The starting design is a nanobody against a bacterial Ada DNA repair metal-binding domain-containing protein.

Target sequence: MWKLLDAQGEPSLSREPGRLGGHRRSKVYGRLDCPAALLALSKGGYRQHRVFFIDEPTAISAGFRPCGRCMVAEYRQWNSENRKQETECSSYHH

Starting nanobody: EVQLVESGGGVVQPGRSLRLSCAASGFRMKHFDTHWVRQAPGKGLEWIGNIYPGGTTDYNPSLKSLVTISRDDSTNTLYLQMNSLRAEDTAIYYCARAGDGDPEDGIPGLAYWGKGTLVTVSS

In silico complex, binder last:
Amino acid sequence: MWKLLDAQGEPSLSREPGRLGGHRRSKVYGRLDCPAALLALSKGGYRQHRVFFIDEPTAISAGFRPCGRCMVAEYRQWNSENRKQETECSSYHH
Amino acid sequence: EVQLVESGGGVVQPGRSLRLSCAASGFRMKHFDTHWVRQAPGKGLEWIGNIYPGGTTDYNPSLKSLVTISRDDSTNTLYLQMNSLRAEDTAIYYCARAGDGDPEDGIPGLAYWGKGTLVTVSS
Repeated sequence: MWKLLDAQGEPSLSREPGRLGGHRRSKVYGRLDCPAALLALSKGGYRQHRVFFIDEPTAISAGFRPCGRCMVAEYRQWNSENRKQETECSSYHH
Repeated sequence: EVQLVESGGGVVQPGRSLRLSCAASGFRMKHFDTHWVRQAPGKGLEWIGNIYPGGTTDYNPSLKSLVTISRDDSTNTLYLQMNSLRAEDTAIYYCARAGDGDPEDGIPGLAYWGKGTLVTVSS
């Protein structure tokens, strides 16, 4: 059994390994083989905050953003959409 | 165009308190790790602490009892409260943000910096 986070950011046991990794405190998700994440894991500290997700929609629902280094296209899309959401809230168009 | 602008520095007497501000633009602080770092004259960079997107904080153990970091998401502003200031707290204080990717430990992981604000603790 594999320990993952679900869409609410709560621990969940899975028969399948996570497809994405993340940092619980910084709220960033990325590829399991992200060079920056692997380097950080080799240094310690980061390991205590390492979490895993089954897929990207789950990570997003849990409040995580994509890594701007290993998931550049996803990060750019997230950043653009995040700006649109803030504009709509500020403009009273709900 | 990520920008960080510190303010609130100046000359202060020992034993007094001071609150520094860091106004951010080009990003929302609630999505990134943000940090305070200082550099005393003739010394290297000293990490003070950080605040995470969720609002929890970590501090340099040697400074933990003297400082408090907070964030106001409505004004996109980071704060550093310093108490019981001493001459050795004289330094340039910097606001800094982690890079776009997964966090790296410590000062090397900080990608964006303000120009700093000078605090001089002097009688």

All three binding loops meet the target (numbering is sequential along each chain). In CDR1, H31 and F32 lie against target R65 and W78. In CDR2, Y52, T56 and D58 gather around target R25. CDR3 reaches target G68 and Y75 through D100, and target Y46 through D102 and P103. All structures here, and all verdicts on stronger, weaker or unchanged binding, are computed rather than measured.

## Lysine at 101

Binder G101 lightly brushes target V28, R65, C67, G68 and R69. What does G to K at position 101 do?

Predicted affinity falls sharply, and the mutant has no reliable pose. Lysine probably needs more room than this site offers, and its positive charge may be unwelcome near two arginines.

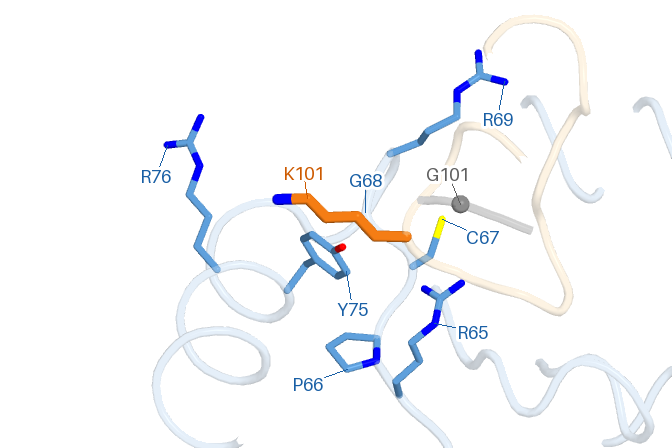
G to K at position 101, laid onto the earlier pose near target R65, C67 and R69, with the old residue gray, the new orange and the target blue. The close-ups each come from a single predicted structure, whose polar contacts are dashed; some don't hold up in repeat predictions, and the text doesn't count them.

## Alanine at 33

Binder D33 rests against target S26 and hydrogen-bonds to it. How does D to A at position 33 fare?

The swap is predicted to be harmless, but brings no gain and is not kept. Alanine makes no lasting target contact, suggesting that the hydrogen bond adds little.

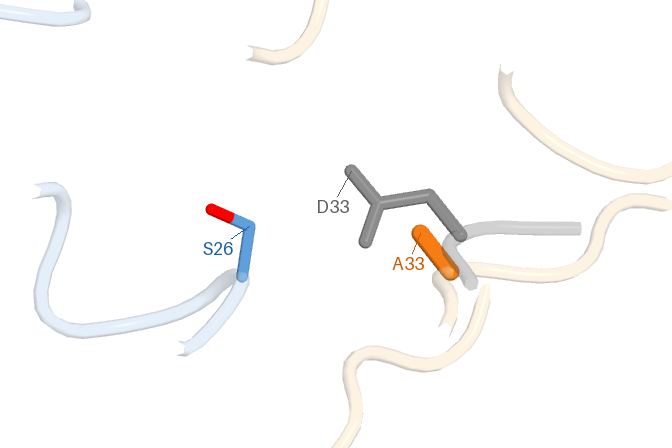
D to A at position 33, beside target S26.

## Glutamine at 100

Binder D100 makes backbone hydrogen bonds with target R65 and G68, another hydrogen bond to Y75, and lies against G68 and Y75. What follows from D to Q at position 100?

This is predicted to weaken binding. No dependable pose emerges, but the longer, neutral glutamine may fit that network poorly.

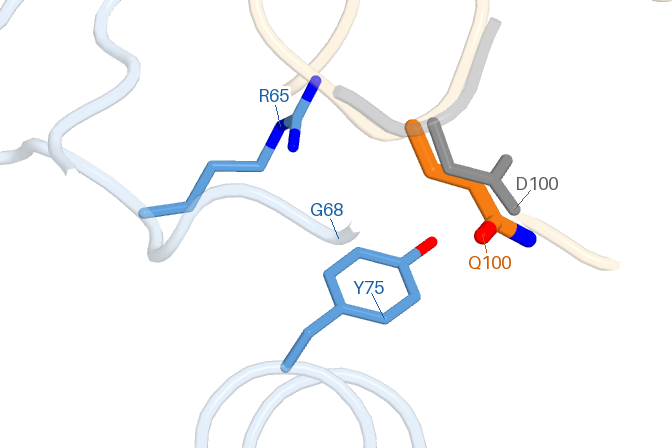
D to Q at position 100, with target R65, G68 and Y75.

## Glutamate at 52

Binder Y52 leans on target R25. What happens with Y to E at position 52?

Predicted affinity is lower, and the mutant's placement is uncertain. An aromatic ring offers arginine a broad, flat surface, which an opposite charge apparently cannot replace here.

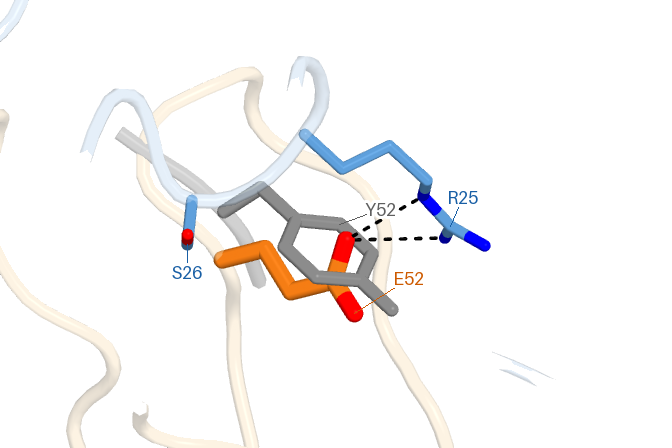
Y to E at position 52, near target R25 and S26.

## Leucine at 101

Binder G101 grazes the target's R65 to R69 loop. How does G to L at position 101 compare with the starting design?

The swap is predicted to be harmful, leaving no trustworthy pose. Leucine is uncharged, so bulk or lost backbone flexibility is a likelier cause than repulsion.

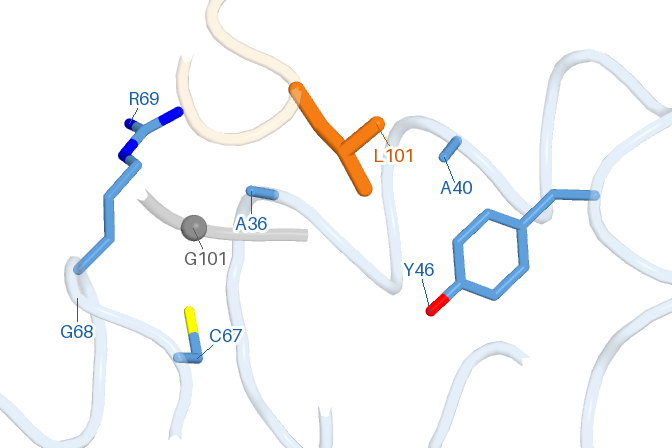
G to L at position 101, laid onto the earlier pose near target A36, Y46 and C67.

## Serine at 100

What does D to S at position 100 do, given the aspartate's bonds to target R65, G68 and Y75?

Predicted affinity falls, and the new contacts cannot be assigned reliably. Serine is small and can hydrogen-bond, but may lack the reach or charge needed here.

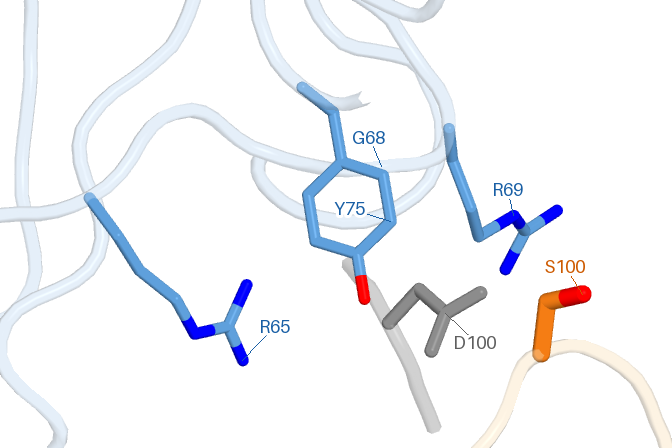
D to S at position 100, laid onto the earlier pose beside target R65, G68, R69 and Y75.

## Asparagine at 101

Binder G101 only skims target C67, G68 and their neighbors. What comes of G to N at position 101?

The mutant's predicted affinity is lower, with no clear pose. Even a modest polar side chain seems too much for this spot.

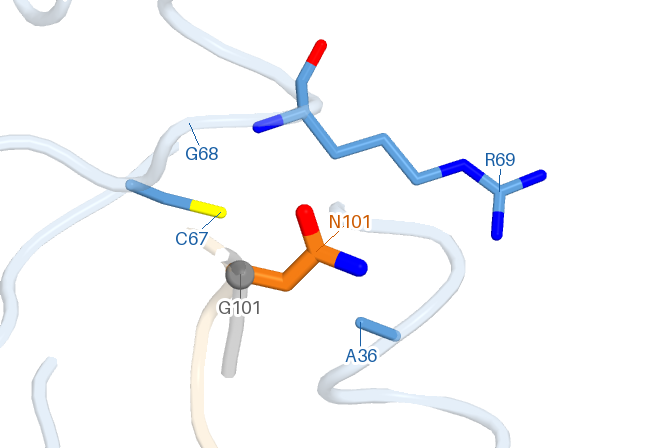
G to N at position 101, with target A36, C67, G68 and R69.

## Glutamate at 56

Binder T56 hydrogen-bonds to target R25. What does T to E at position 56 do?

Predicted affinity rises, and this mutant replaces the start as the best design so far. E56 lies against target R25 and forms salt bridges with both R24 and R25. Its length and negative charge probably let it engage the two arginines together.

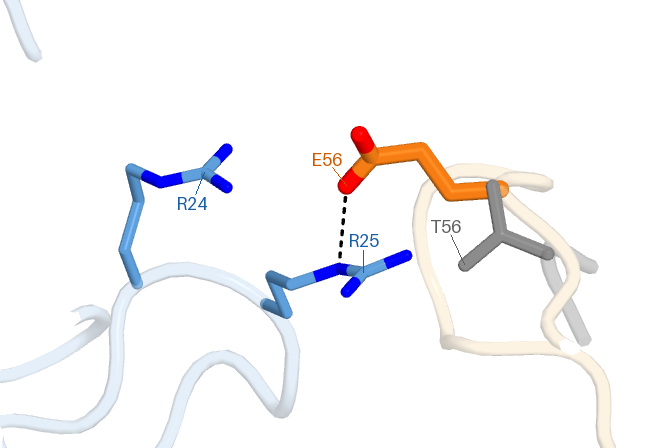
T to E at position 56, beside target R24 and R25.

## Tyrosine at 32

Binder F32 nestles against target R65, Y75 and W78. With E56 in place, how does F to Y at position 32 fare?

Predicted affinity is about the same, so F32 stays. Tyrosine still touches target R65 and W78, but exchanges packing against Y75 for a hydrogen bond, apparently an even trade.

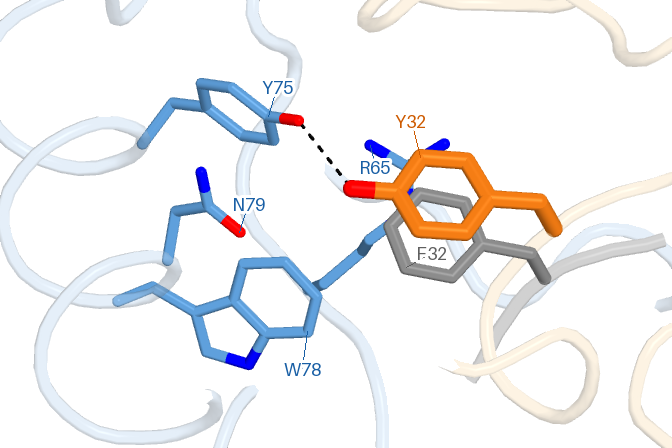
F to Y at position 32, among target R65, Y75, W78 and N79.

## Phenylalanine at 31

Binder H31 touches target W78 and makes a backbone hydrogen bond to R65. What follows from H to F at position 31?

The swap is predicted to strengthen binding and is carried forward with E56. F31 keeps both contacts and also rests against target N82, while binder R28 trades target E86 for R83. The larger, more hydrophobic ring probably suits the tryptophan surface better.

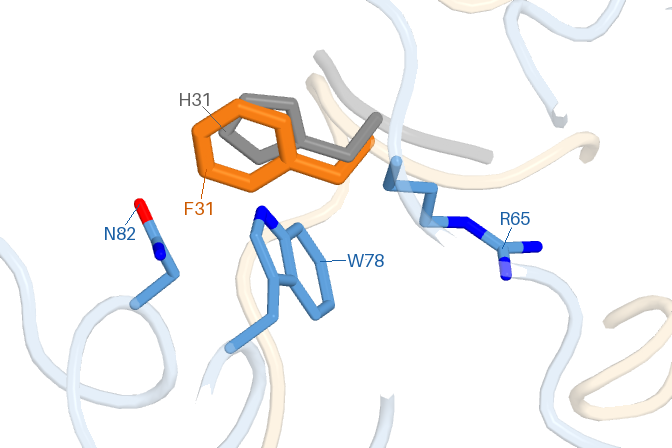
H to F at position 31, with target R65, W78 and N82.

## Tyrosine at 32, beside F31

Binder F32 still contacts target R65, Y75 and W78. What does F to Y at position 32 do next to its new neighbor?

It is again predicted to be harmless, and is not adopted. The hydrogen bond to target Y75 reappears, and binder R28 gains one to the backbone of target K84. Such bonds may add little because they replace bonds to water.

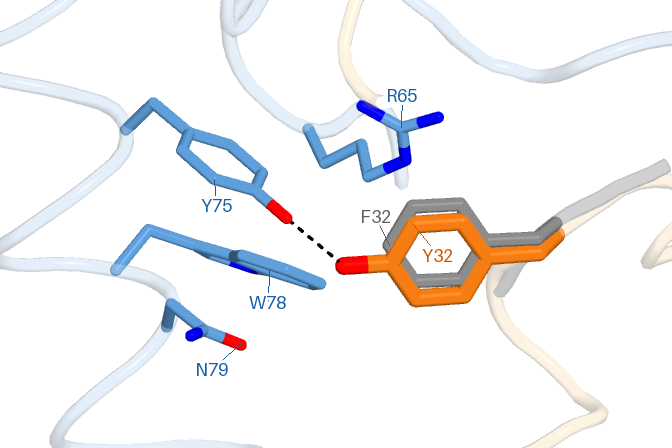
F to Y at position 32, near target R65, Y75 and W78.

## Isoleucine at 52

The ring of binder Y52 lies against target R25. How does Y to I at position 52 compare with the best design so far?

Predicted affinity is far lower, and no convincing pose is found. Together with the glutamate mutant, this suggests that the site needs tyrosine's shape more than charge or hydrophobicity alone.

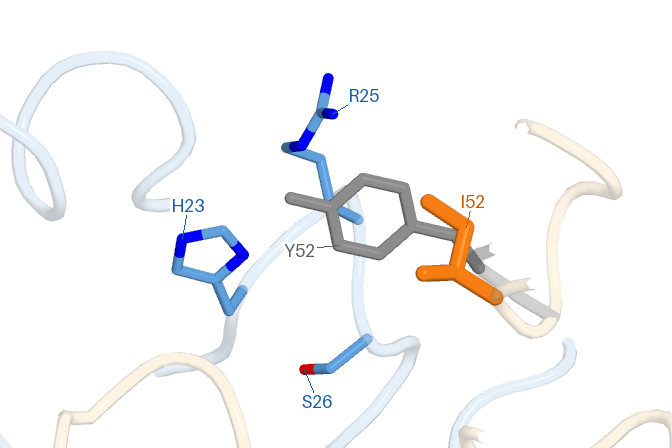
Y to I at position 52, with target H23, R25 and S26.

## Tryptophan at 101

Binder G101 makes only glancing contact with target V28 and the R65 to R69 loop. What happens with G to W at position 101?

This is predicted to weaken binding greatly. W101 reaches target A36, but binder D102 loses its packing against target Y46, and binder P103 against target H23. The bulky ring likely displaces CDR3, consistent with a site that only glycine fits.

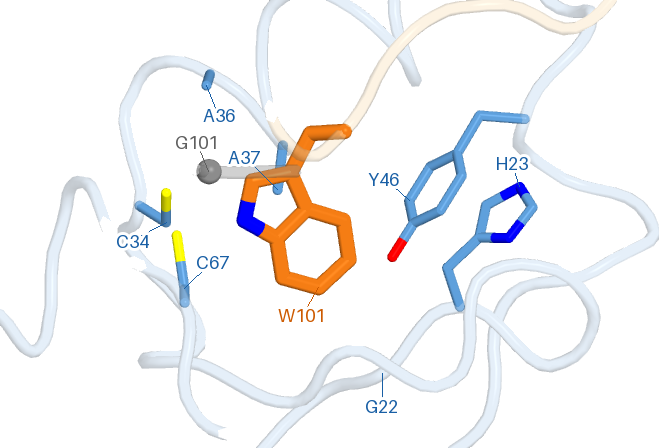
G to W at position 101, with the old binder laid onto the new pose near target H23, A36 and Y46.

## Tryptophan at 100

Binder D100 links target R65, G68 and Y75. What comes of D to W at position 100?

The swap is predicted to be very harmful, and the pose is unresolved. Glutamine, serine and tryptophan all remove a negative charge near target R65 and change the shape, so either property may matter, with bulk perhaps adding to the cost here.

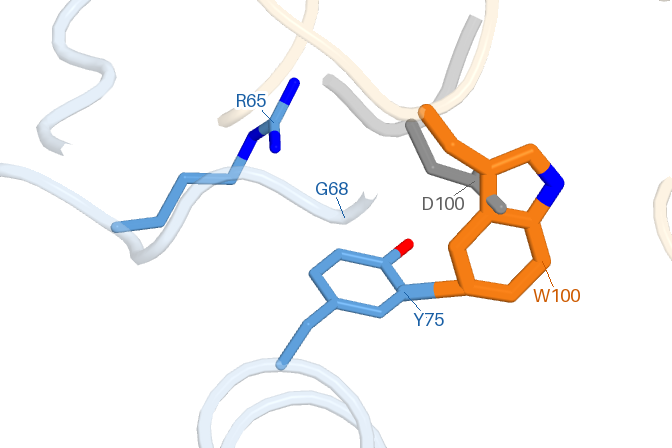
D to W at position 100, beside target R65, G68 and Y75.

## Threonine at 102

Binder D102 touches target A37 and Y46 and hydrogen-bonds to the latter. How does D to T at position 102 fare?

Predicted affinity is higher, and T102 joins E56 and F31. Threonine gives up the hydrogen bond but contacts target A36 as well as A37 and Y46. Elsewhere, binder R28 loses contact with target Q85, and binder P103 with target H23. A neutral side chain with a methyl group probably suits this alanine patch better than a charge.

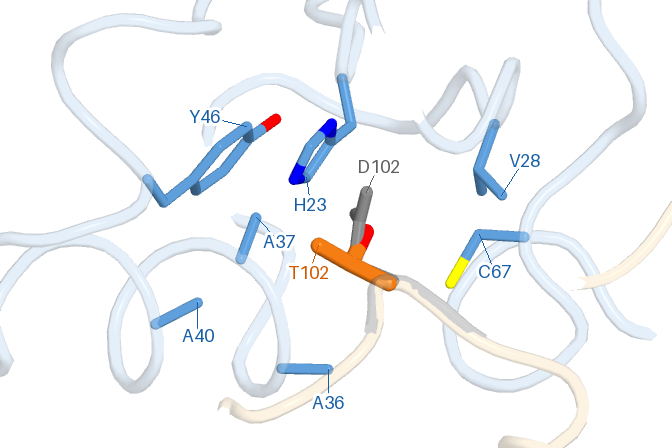
D to T at position 102, among target A36, A37, A40 and Y46.

## Aspartate at 28

Binder R28 now lies along target N82, R83 and K84. What does R to D at position 28 do?

Predicted affinity falls, so R28 stays. Aspartate holds no stable target contact despite the nearby positive charges, perhaps because it is too short.

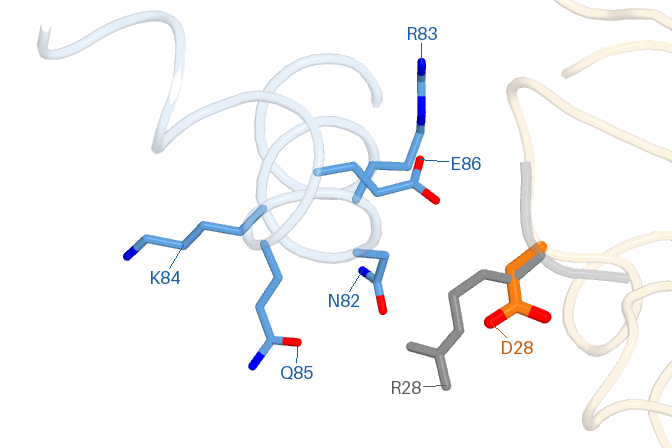
R to D at position 28, with target N82 through E86.

## What this target wants

The best design overall combines H to F at position 31, T to E at position 56 and D to T at position 102. Its predicted affinity is far higher than the start's, with moderate confidence in the modelled interface.

Final nanobody: EVQLVESGGGVVQPGRSLRLSCAASGFRMKFFDTHWVRQAPGKGLEWIGNIYPGGETDYNPSLKSLVTISRDDSTNTLYLQMNSLRAEDTAIYYCARAGDGTPEDGIPGLAYWGKGTLVTVSS

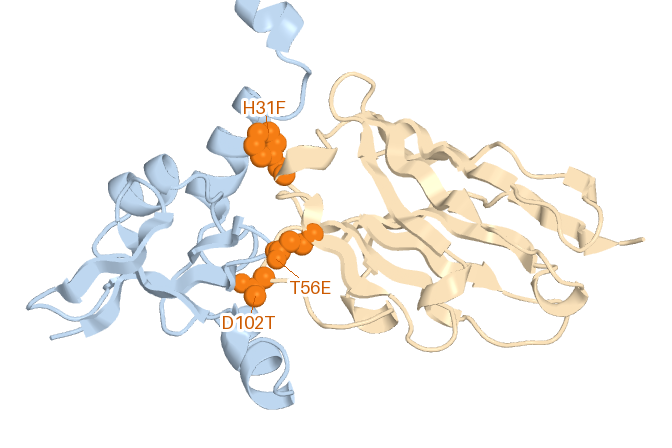
The whole final complex, with the target pale blue, the binder pale orange and the changed side chains as orange spheres.

In CDR1, the predictions favor aromatic rings at 31 and 32 against target W78, with F or Y serving about equally at 32, and the long arginine at 28. Position 33 tolerates alanine. In CDR2, they favor Y52 against target R25 and an acidic E56 reaching target R24 and R25. Binder D58 also pairs with target R25, though it was never varied. In CDR3, they favor D100 for its hydrogen-bond network, glycine at 101, and a small, neutral threonine at 102 against target A36, A37 and Y46.

The predictions argue against adding a side chain at 101, replacing D100, removing the ring at 52 or putting aspartate at 28. An acid near a positive target residue is not enough on its own: it is predicted to help at 56, where it forms salt bridges, but to harm at 28 and 52, where it replaces a side chain already packed against the target.